The target was the chaperone NapD from Hyphomicrobiales, or possibly a single domain of it. Its site was a set of strands with a largely hydrophobic middle, bordered by charged side chains and loops.

The target had this sequence: MMNVCGVLVHARPDRVNSVEAMLAEIPGVETHGQSDNARLVVTIEDTETMSAMDAMSAVNRTDGVVATALVYHEMEPDLDAQTSATEEKPC

The starting design was an 86-residue helical minibinder: ESAMQRFYRRKFARKFNANLRIAEETRKAYPGNPEVQKKVKEFQQVLKEAKEKMKKLTSVHEMMKLITVIMVYGYTFLKEVSEILQ

Here is the predicted structure of the unmutated complex.
């Protein structure tokens, strides 16, 4: 089972690059690019050492982070059929 | 290709097309606003690059991440356009 949180991070305008580097070091956190106005597109997921919730808290507390917004959550397949092959799902 | 891979490729296509439509509708709604037009072009480029990346992915995990990434960019696009129009 897999969970991926999509998060928009707003950094201080003069700190966006350093914030990006610091966020990339947090377990389960990846940066996927910058947008205007010191915004960073980030994904956060569970790891063996840190839950996505704890990682999100760490992002929020990173020096230079002004705000975070949870935007999107991608999670487990549509059924308890993580092992399903082609047409195994019953109706 | 696995059933899960096909599922997430289809999901990506739906989310991609929805975001592309948002970009196109925004482009049409504000034809005389150069700041909005610039944001549309940047977002369309992000979507184009994501589409090319999805073609090469085989990991379901990476497909889920890429879907998530385009959804965050879509949110950001709308937020930034809204700020321009205020």
């Amino acid at each position: 089972m897999m969970n991926v949180c999509g998060v928009l991070v707003h950094a201080r305008p003069d700190r966006v690059n350093s914030v990006e580097a610091m966020l990339a070091e947090i377990p389960g956190v990846e940066t996927h690019g910058q947008s205007d106005n010191a915004r960073l597109v980030v994904t956060i997921e569970d790891t063996e050492t840190m839950s996505a919730m704890d990682a999100m808290s760490a992002v929020n507390r990173t020096d230079g982070v002004v705000a975070t917004a949870l935007v999107y959550h991608e999670m487990e397949p549509d059924l308890d059929a993580q092992t399903s092959a082609t047409e195994e799902k019953p109706c | 290709e696995s059933a899960m891979q096909r599922f997430y490729r289809r999901k990506f296509a739906r989310k991609f097309n929805a975001n592309l439509r948002i970009a196109e509708e925004t482009r049409k709604a504000y034809p005389g606003n150069p700041e909005v037009q610039k944001k549309v072009k940047e977002f369309q480029q992000v979507l184009k690059e994501a589409k090319e990346k999805m073609k090469k992915l085989t990991s379901v995990h990476e497909m889920m991440k890429l879907i998530t990434v385009i959804m965050v960019y879509g949110y950001t696009f709308l937020k930034e356009v809204s700020e321009i129009l205020q």

The structures and binding effects that follow were all calculated, and only experiments could confirm them.

At the start, the binder's third helix lay along the strands, setting T68, V72 and T76 against a surface that included the target's V4, L8, V41 and Y72. Its far end reached the target's D36 and R39, the second helix also met that D36, and the first helix approached the target's stretch from E74 to P77. Each step made one substitution in the current lead, the best design so far, and was judged against it.

We began with K41A, in the binder's second helix, and predicted affinity was essentially unchanged. Neither lysine nor alanine kept in touch with the target, so trimming this side chain apparently cost the interface nothing. The starting design remained the current lead.

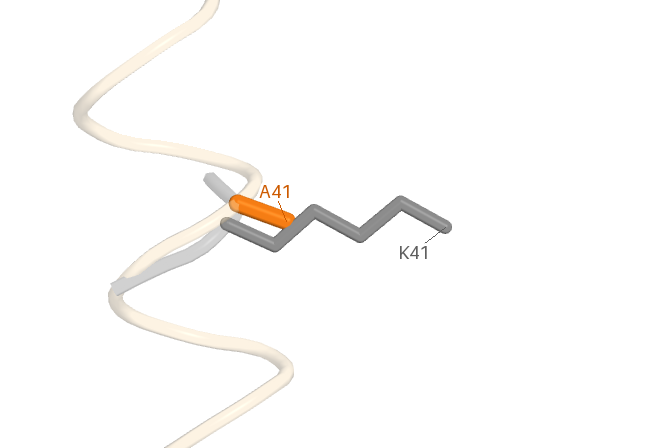
K41A is shown with the old side chain in gray and the new in orange, while target residues, otherwise blue, are too distant to appear. In every panel, a dashed line is a polar contact in that particular model; only those that persist from model to model count as bonds in the text.

M4K, in the first helix, was predicted to be harmless. Methionine had rested on the target's P77, whereas lysine formed a salt bridge with the target's E76. Meanwhile, binder Y8 lost its hydrogen bond to the backbone of target M75. The gain and loss may have cancelled, and the substitution was not kept.

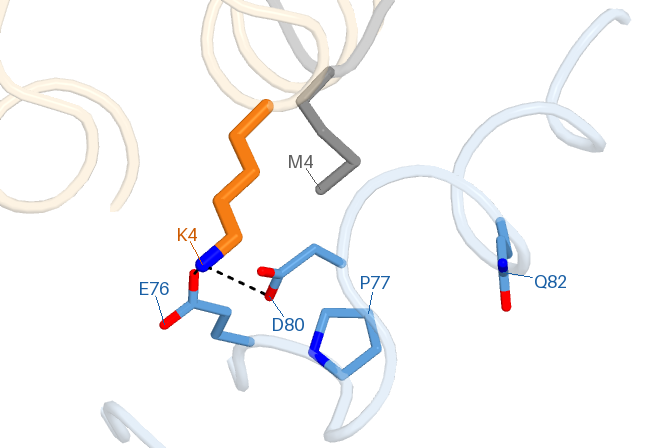
M4K is shown with the target's E76, P77, D80 and Q82.

Next door, A3M made no real difference to expected affinity. The longer side chain found no lasting partner on the target, just as alanine had found none, and it was set aside.

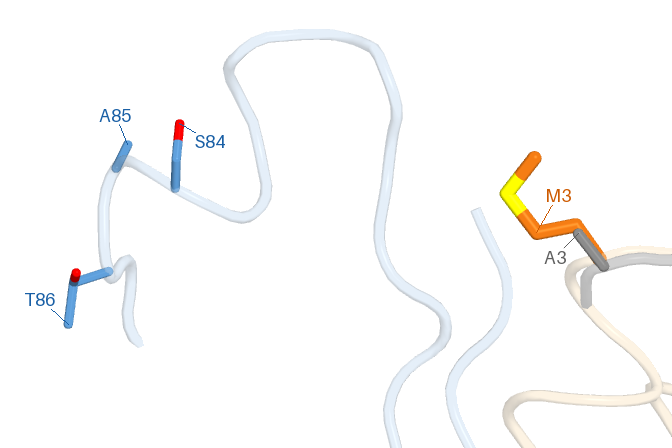
A3M appears with the target's S84, A85 and T86.

With E83R, at the end of the third helix, the design was predicted to bind more weakly. Glutamate had formed a salt bridge with the target's R39, while arginine only grazed the target's N37. Binder T76 also came away from target L8, and binder K79 from target R39. Replacing an attractive charge with a repulsive one probably loosened this end of the helix, so glutamate stayed.

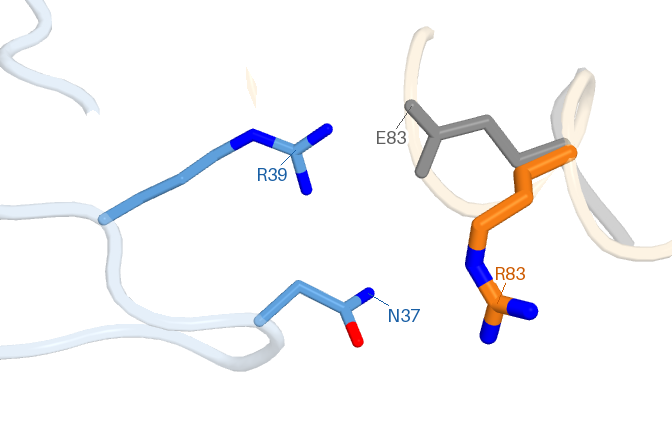
E83R is drawn with the target's N37 and R39.

Back in the first helix, F7M left predicted affinity where it was. Neither hydrophobic side chain engaged the target steadily. Elsewhere, binder Y8 gained a hydrogen bond to target E74 and binder K65 stopped resting against target E30. The current lead did not change.

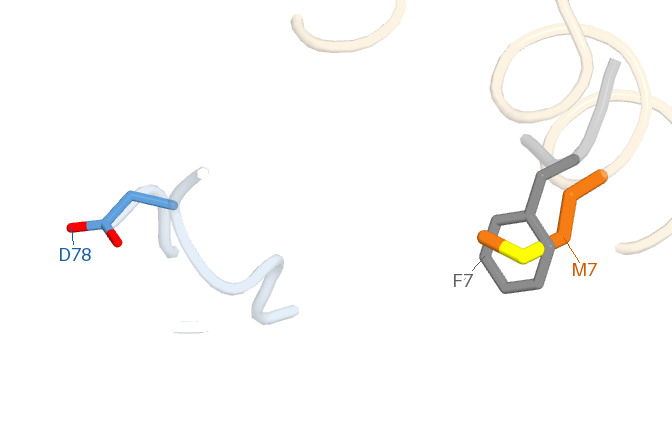
F7M is shown with the target's D78.

At the same position, F7K was expected to enhance affinity. Where phenylalanine had lacked a partner, lysine made a salt bridge with the target's E76. Binder Y8 now lay against that glutamate and hydrogen-bonded to it, and binder V60 met target L79, although binder M4 left target P77. This stretch of the target is rich in acidic residues, so a positive charge plausibly offered what methionine could not. The F7K design became the current lead.

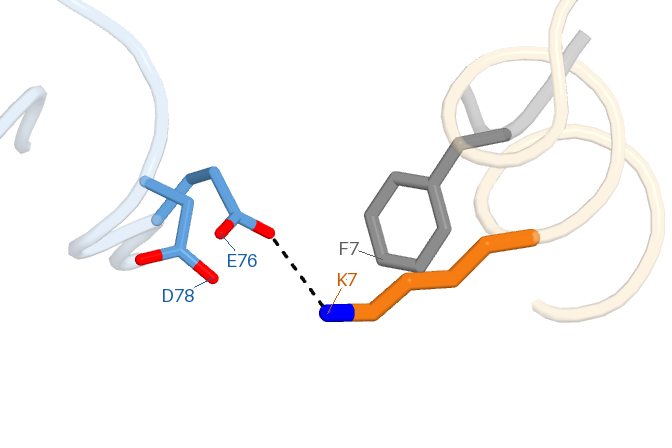
F7K appears with the target's E76 and D78.

Farther along the first helix, N19L was predicted to be harmful and was dropped. Neither asparagine nor leucine held a contact with the target. A distant contact between binder K79 and target H10 disappeared, but the contacts offered no clear explanation.

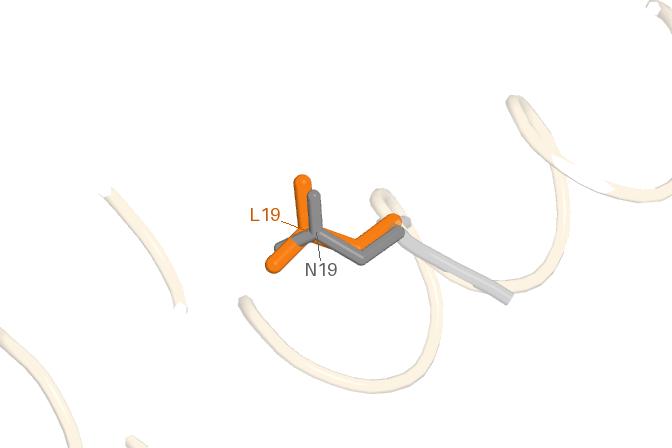
N19L is shown with no target residue near enough to draw.

K7R came next, with about the same predicted affinity. Arginine preserved the salt bridge to the target's E76, suggesting that the positive charge mattered more than the shape of the group carrying it. The current lead kept its lysine.

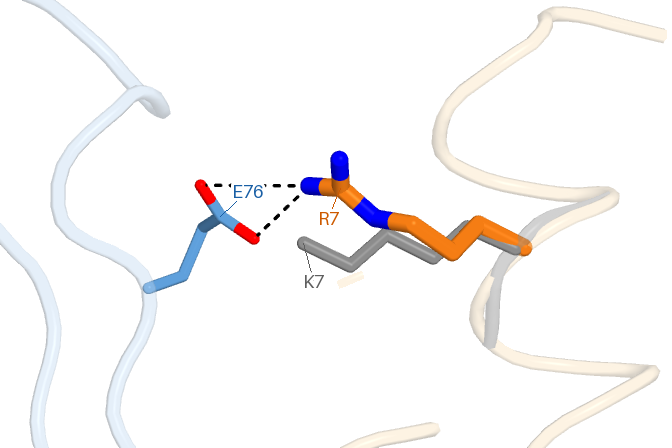
K7R is drawn with the target's E76.

In the middle of the third helix, T68V was predicted to be harmless. Threonine had sat against the target's V4, T43 and Y72, and valine kept V4 and Y72 while exchanging T43 for E74. Binder I67 lost touch with target Y72. Valine is close to threonine in size but has a methyl in place of the hydroxyl, so that hydroxyl seemed dispensable. With nothing gained, threonine stayed.

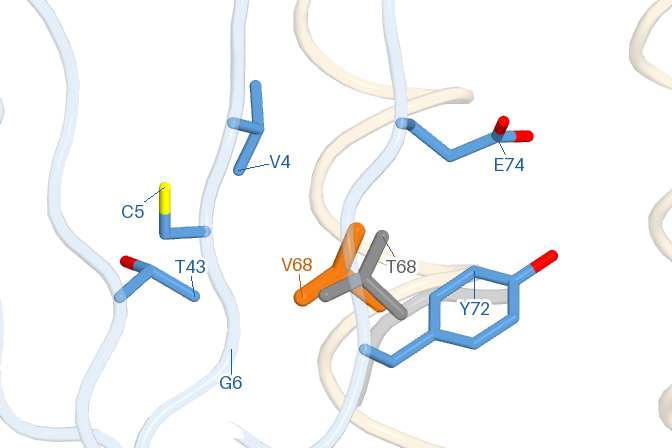
T68V is shown among the target's V4, C5, G6, T43, Y72 and E74.

For T68I, predicted affinity was far lower. Isoleucine touched the target's V4, Y72 and E74, just as valine had, but the binder's M4, K7 and Y8 all lost interactions with the target's E76, including the salt bridge. Isoleucine is only one carbon larger than valine. A reasonable inference is that there was no room for that carbon, and that accommodating it disturbed the contacts of the first helix. The substitution was rejected.

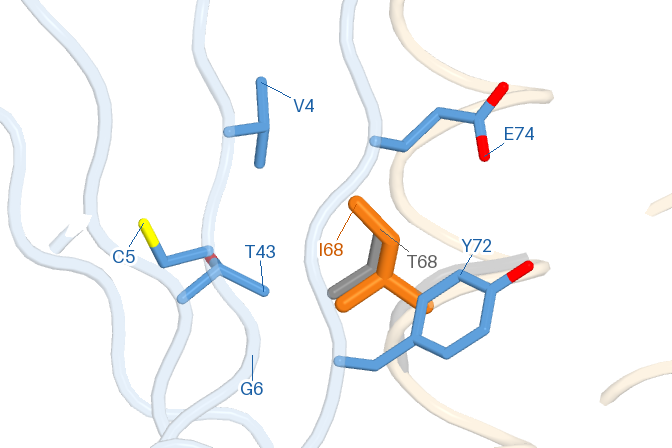
T68I is shown among the target's V4, C5, G6, T43, Y72 and E74.

K7I was expected to reduce affinity. Isoleucine could not replace the salt bridge to the target's E76 and found no stable contact of its own. Binder Y8 also let go of E76, and binder V60 of target L79. The interactions that had arrived with lysine thus left with it, supporting the idea that its charge helped hold this edge together. Lysine was retained.

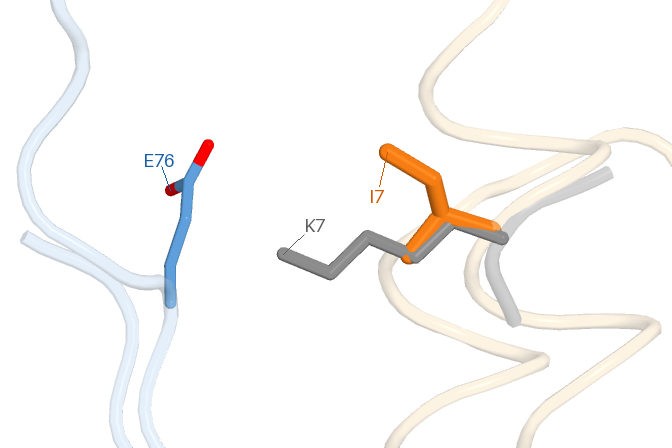
K7I appears with the target's E76.

One position along, the Y8R design was predicted to bind more weakly. Tyrosine had leaned on the target's E74 and E76 and hydrogen-bonded to the latter. Arginine made salt bridges to both and a hydrogen bond to the backbone of target M75, while binder K79 lost target H10. The new contacts looked attractive and did not explain the result. Perhaps the rigid ring fitted better than a flexible chain, and the current lead kept it.

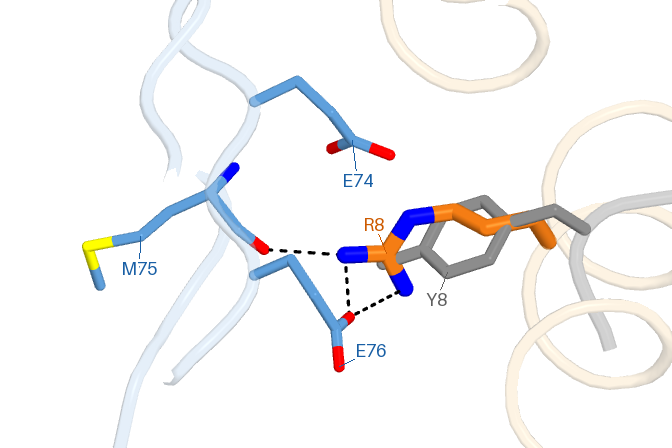
Y8R is drawn with the target's E74, M75 and E76.

E80S, late in the third helix, was predicted to be harmful. Glutamate had hydrogen-bonded to the target's S35 and D36 backbone and formed a salt bridge with its R39, despite lying near the negative charge of D36. Serine hydrogen-bonded to D36 and R39 instead. Binder T76 picked up target S35, and binder V60 lost target L79. Giving up the salt bridge and the longer reach probably outweighed any relief from repulsion, so serine was not adopted.

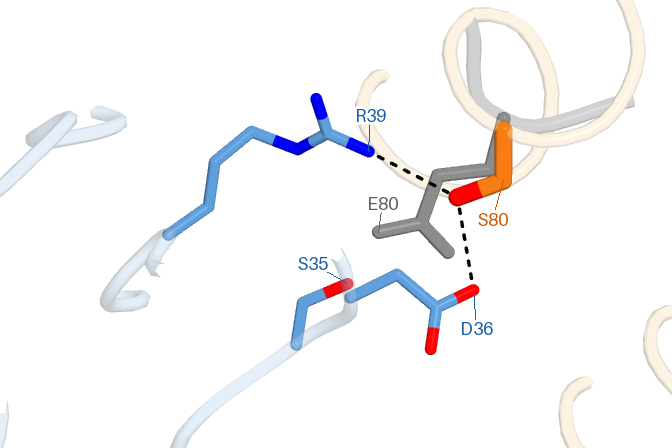
E80S is shown with the target's S35, D36 and R39.

Predicted affinity was also lower with V72I, in the same helix. Valine had nestled against the target's G6, L8, V41 and V71, and isoleucine kept all but V71. Farther along, binder T76 lost target L8, binder K79 lost target H10, and binder E80 lost its salt bridge to target R39. The extra bulk may have propped the helix away from the strands. Valine remained.

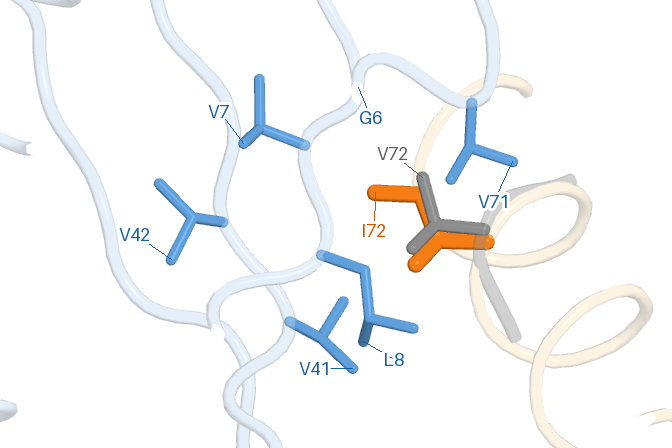
V72I appears with target residues including G6, L8, V41 and V71.

In the first helix, M4R had no appreciable effect on predicted affinity. Methionine in the current lead touched the target's E76 and D78, while arginine lay against E76 and formed a salt bridge with it. Binder K79 again lost target H10. As with lysine here earlier, a new ion pair brought no net benefit, and methionine was kept.

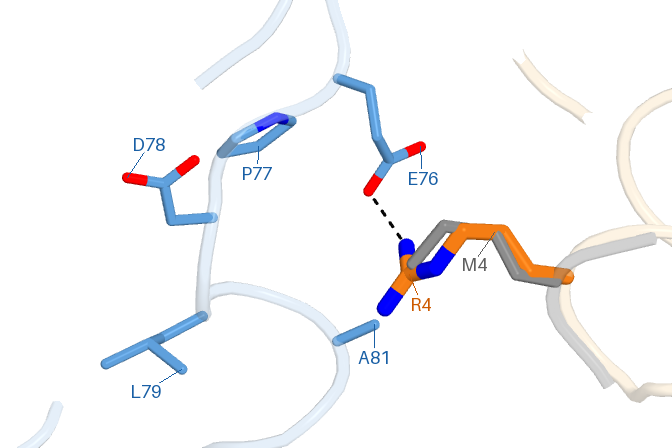
M4R is drawn with the target's E76, P77, D78, L79 and A81.

Y73F, in the third helix, was predicted to be harmless. Removing the hydroxyl removed a hydrogen bond to the backbone of the target's H32, but the ring still rested on the target's V41. That bond may have been worth little, since such groups can also bond to water when the proteins are apart. The current lead stayed as it was.

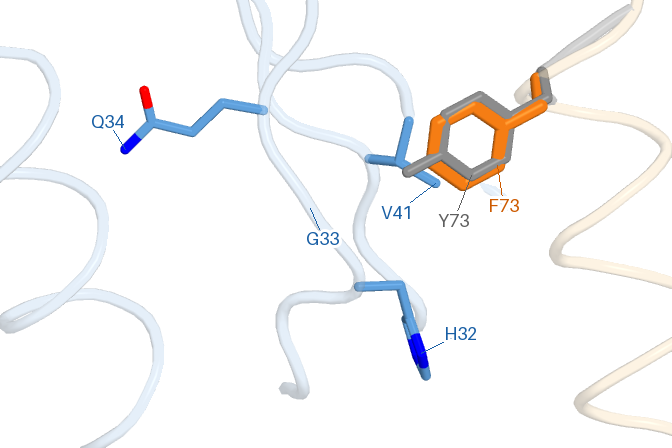
Y73F is shown with the target's H32, G33, Q34 and V41.

The M4Y design was expected to bind about as tightly as the current lead. Tyrosine lay against the target's E76 and L79 instead of E76 and D78. Binder S2 reached target E88, while binder M64 lost target V4 and binder K79 lost target H10. Position 4 seemed to accept quite different side chains, and this one was not carried forward.

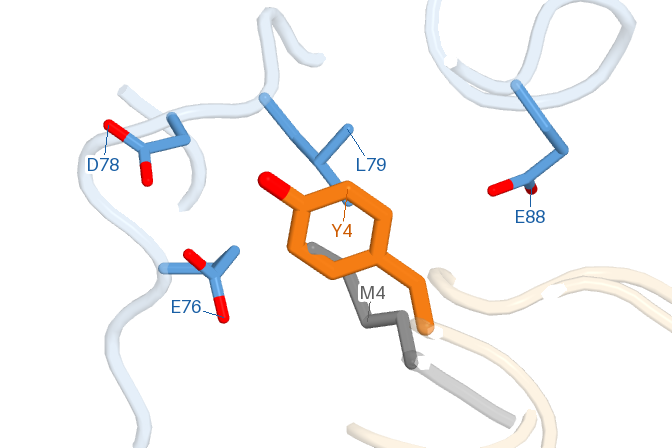
M4Y appears with the target's E76, D78, L79 and E88.

With T76L, in the third helix, the design was predicted to bind more tightly. Threonine had touched only the target's L8, whereas leucine also reached its S35 and R39. Binder K38 gained a salt bridge to target D36. Binder E80 settled against target N37, giving up its hydrogen bonds to target S35 and the D36 backbone, and binder K79 lost target H10. The larger hydrophobic side chain probably filled space that threonine had left open at the edge of the strands. This design became the current lead.

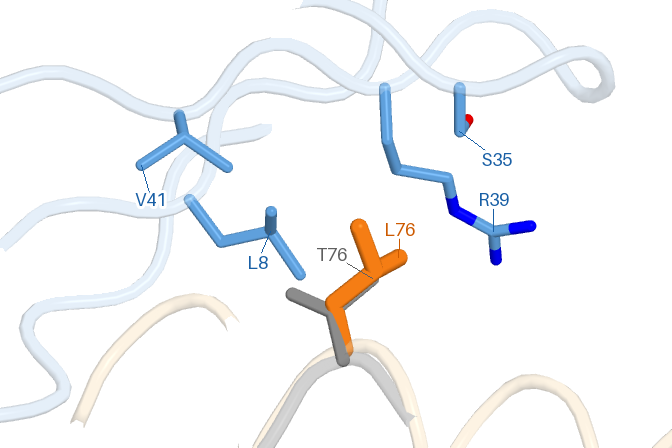
T76L is drawn with the target's L8, S35, R39 and V41.

K15R, in the first helix, left expected affinity much the same. Lysine had lain against the target's Y72, and arginine hydrogen-bonded to it instead. The exchange appeared to be an even one, so lysine stayed.

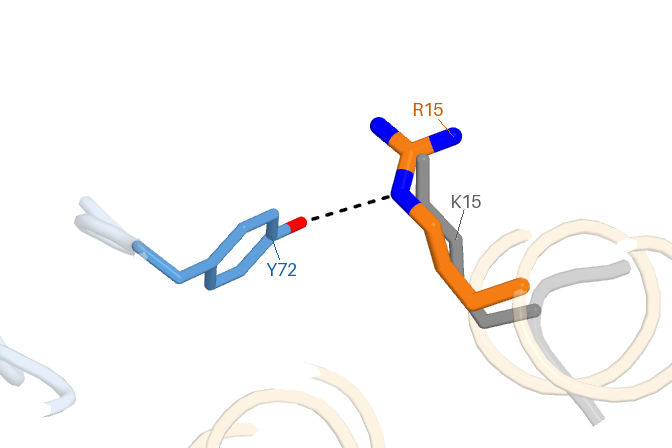
K15R is shown with the target's Y72.

The best design overall was therefore F7K+T76L. Its predicted affinity was far higher than that of the starting design, and its interface was modelled with confidence.

Its sequence was: ESAMQRKYRRKFARKFNANLRIAEETRKAYPGNPEVQKKVKEFQQVLKEAKEKMKKLTSVHEMMKLITVIMVYGYLFLKEVSEILQ

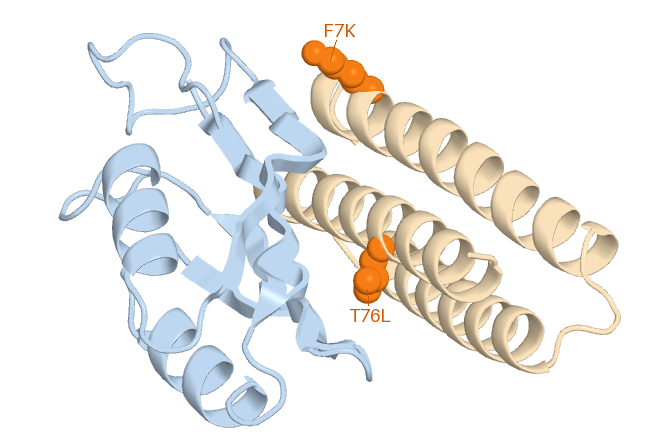
The whole final complex shows the target in pale blue and the binder in pale orange, with the side chains from F7K+T76L as orange spheres.

So what did this target want from a binder? The predictions favored a helix fitted closely to its hydrophobic strands, with side chain size matched to each position. That meant threonine or valine at binder position 68 and valine at 72, but the larger leucine at 76. At 73, an aromatic ring served with or without its hydroxyl.

Around that core, the predictions favored complementary charges: lysine or arginine at binder position 7, facing the target's E76, and glutamates at binder positions 80 and 83, near the target's N37 and R39. Tyrosine was preferred to arginine at binder position 8, while position 4 was tolerant. They argued against isoleucine at 72 and especially at 68, against a hydrophobic residue at 7, and against shortening the binder's E80 to serine or reversing the charge of its E83. Leucine at binder position 19 was also disfavored, even though it made no lasting contact with the target.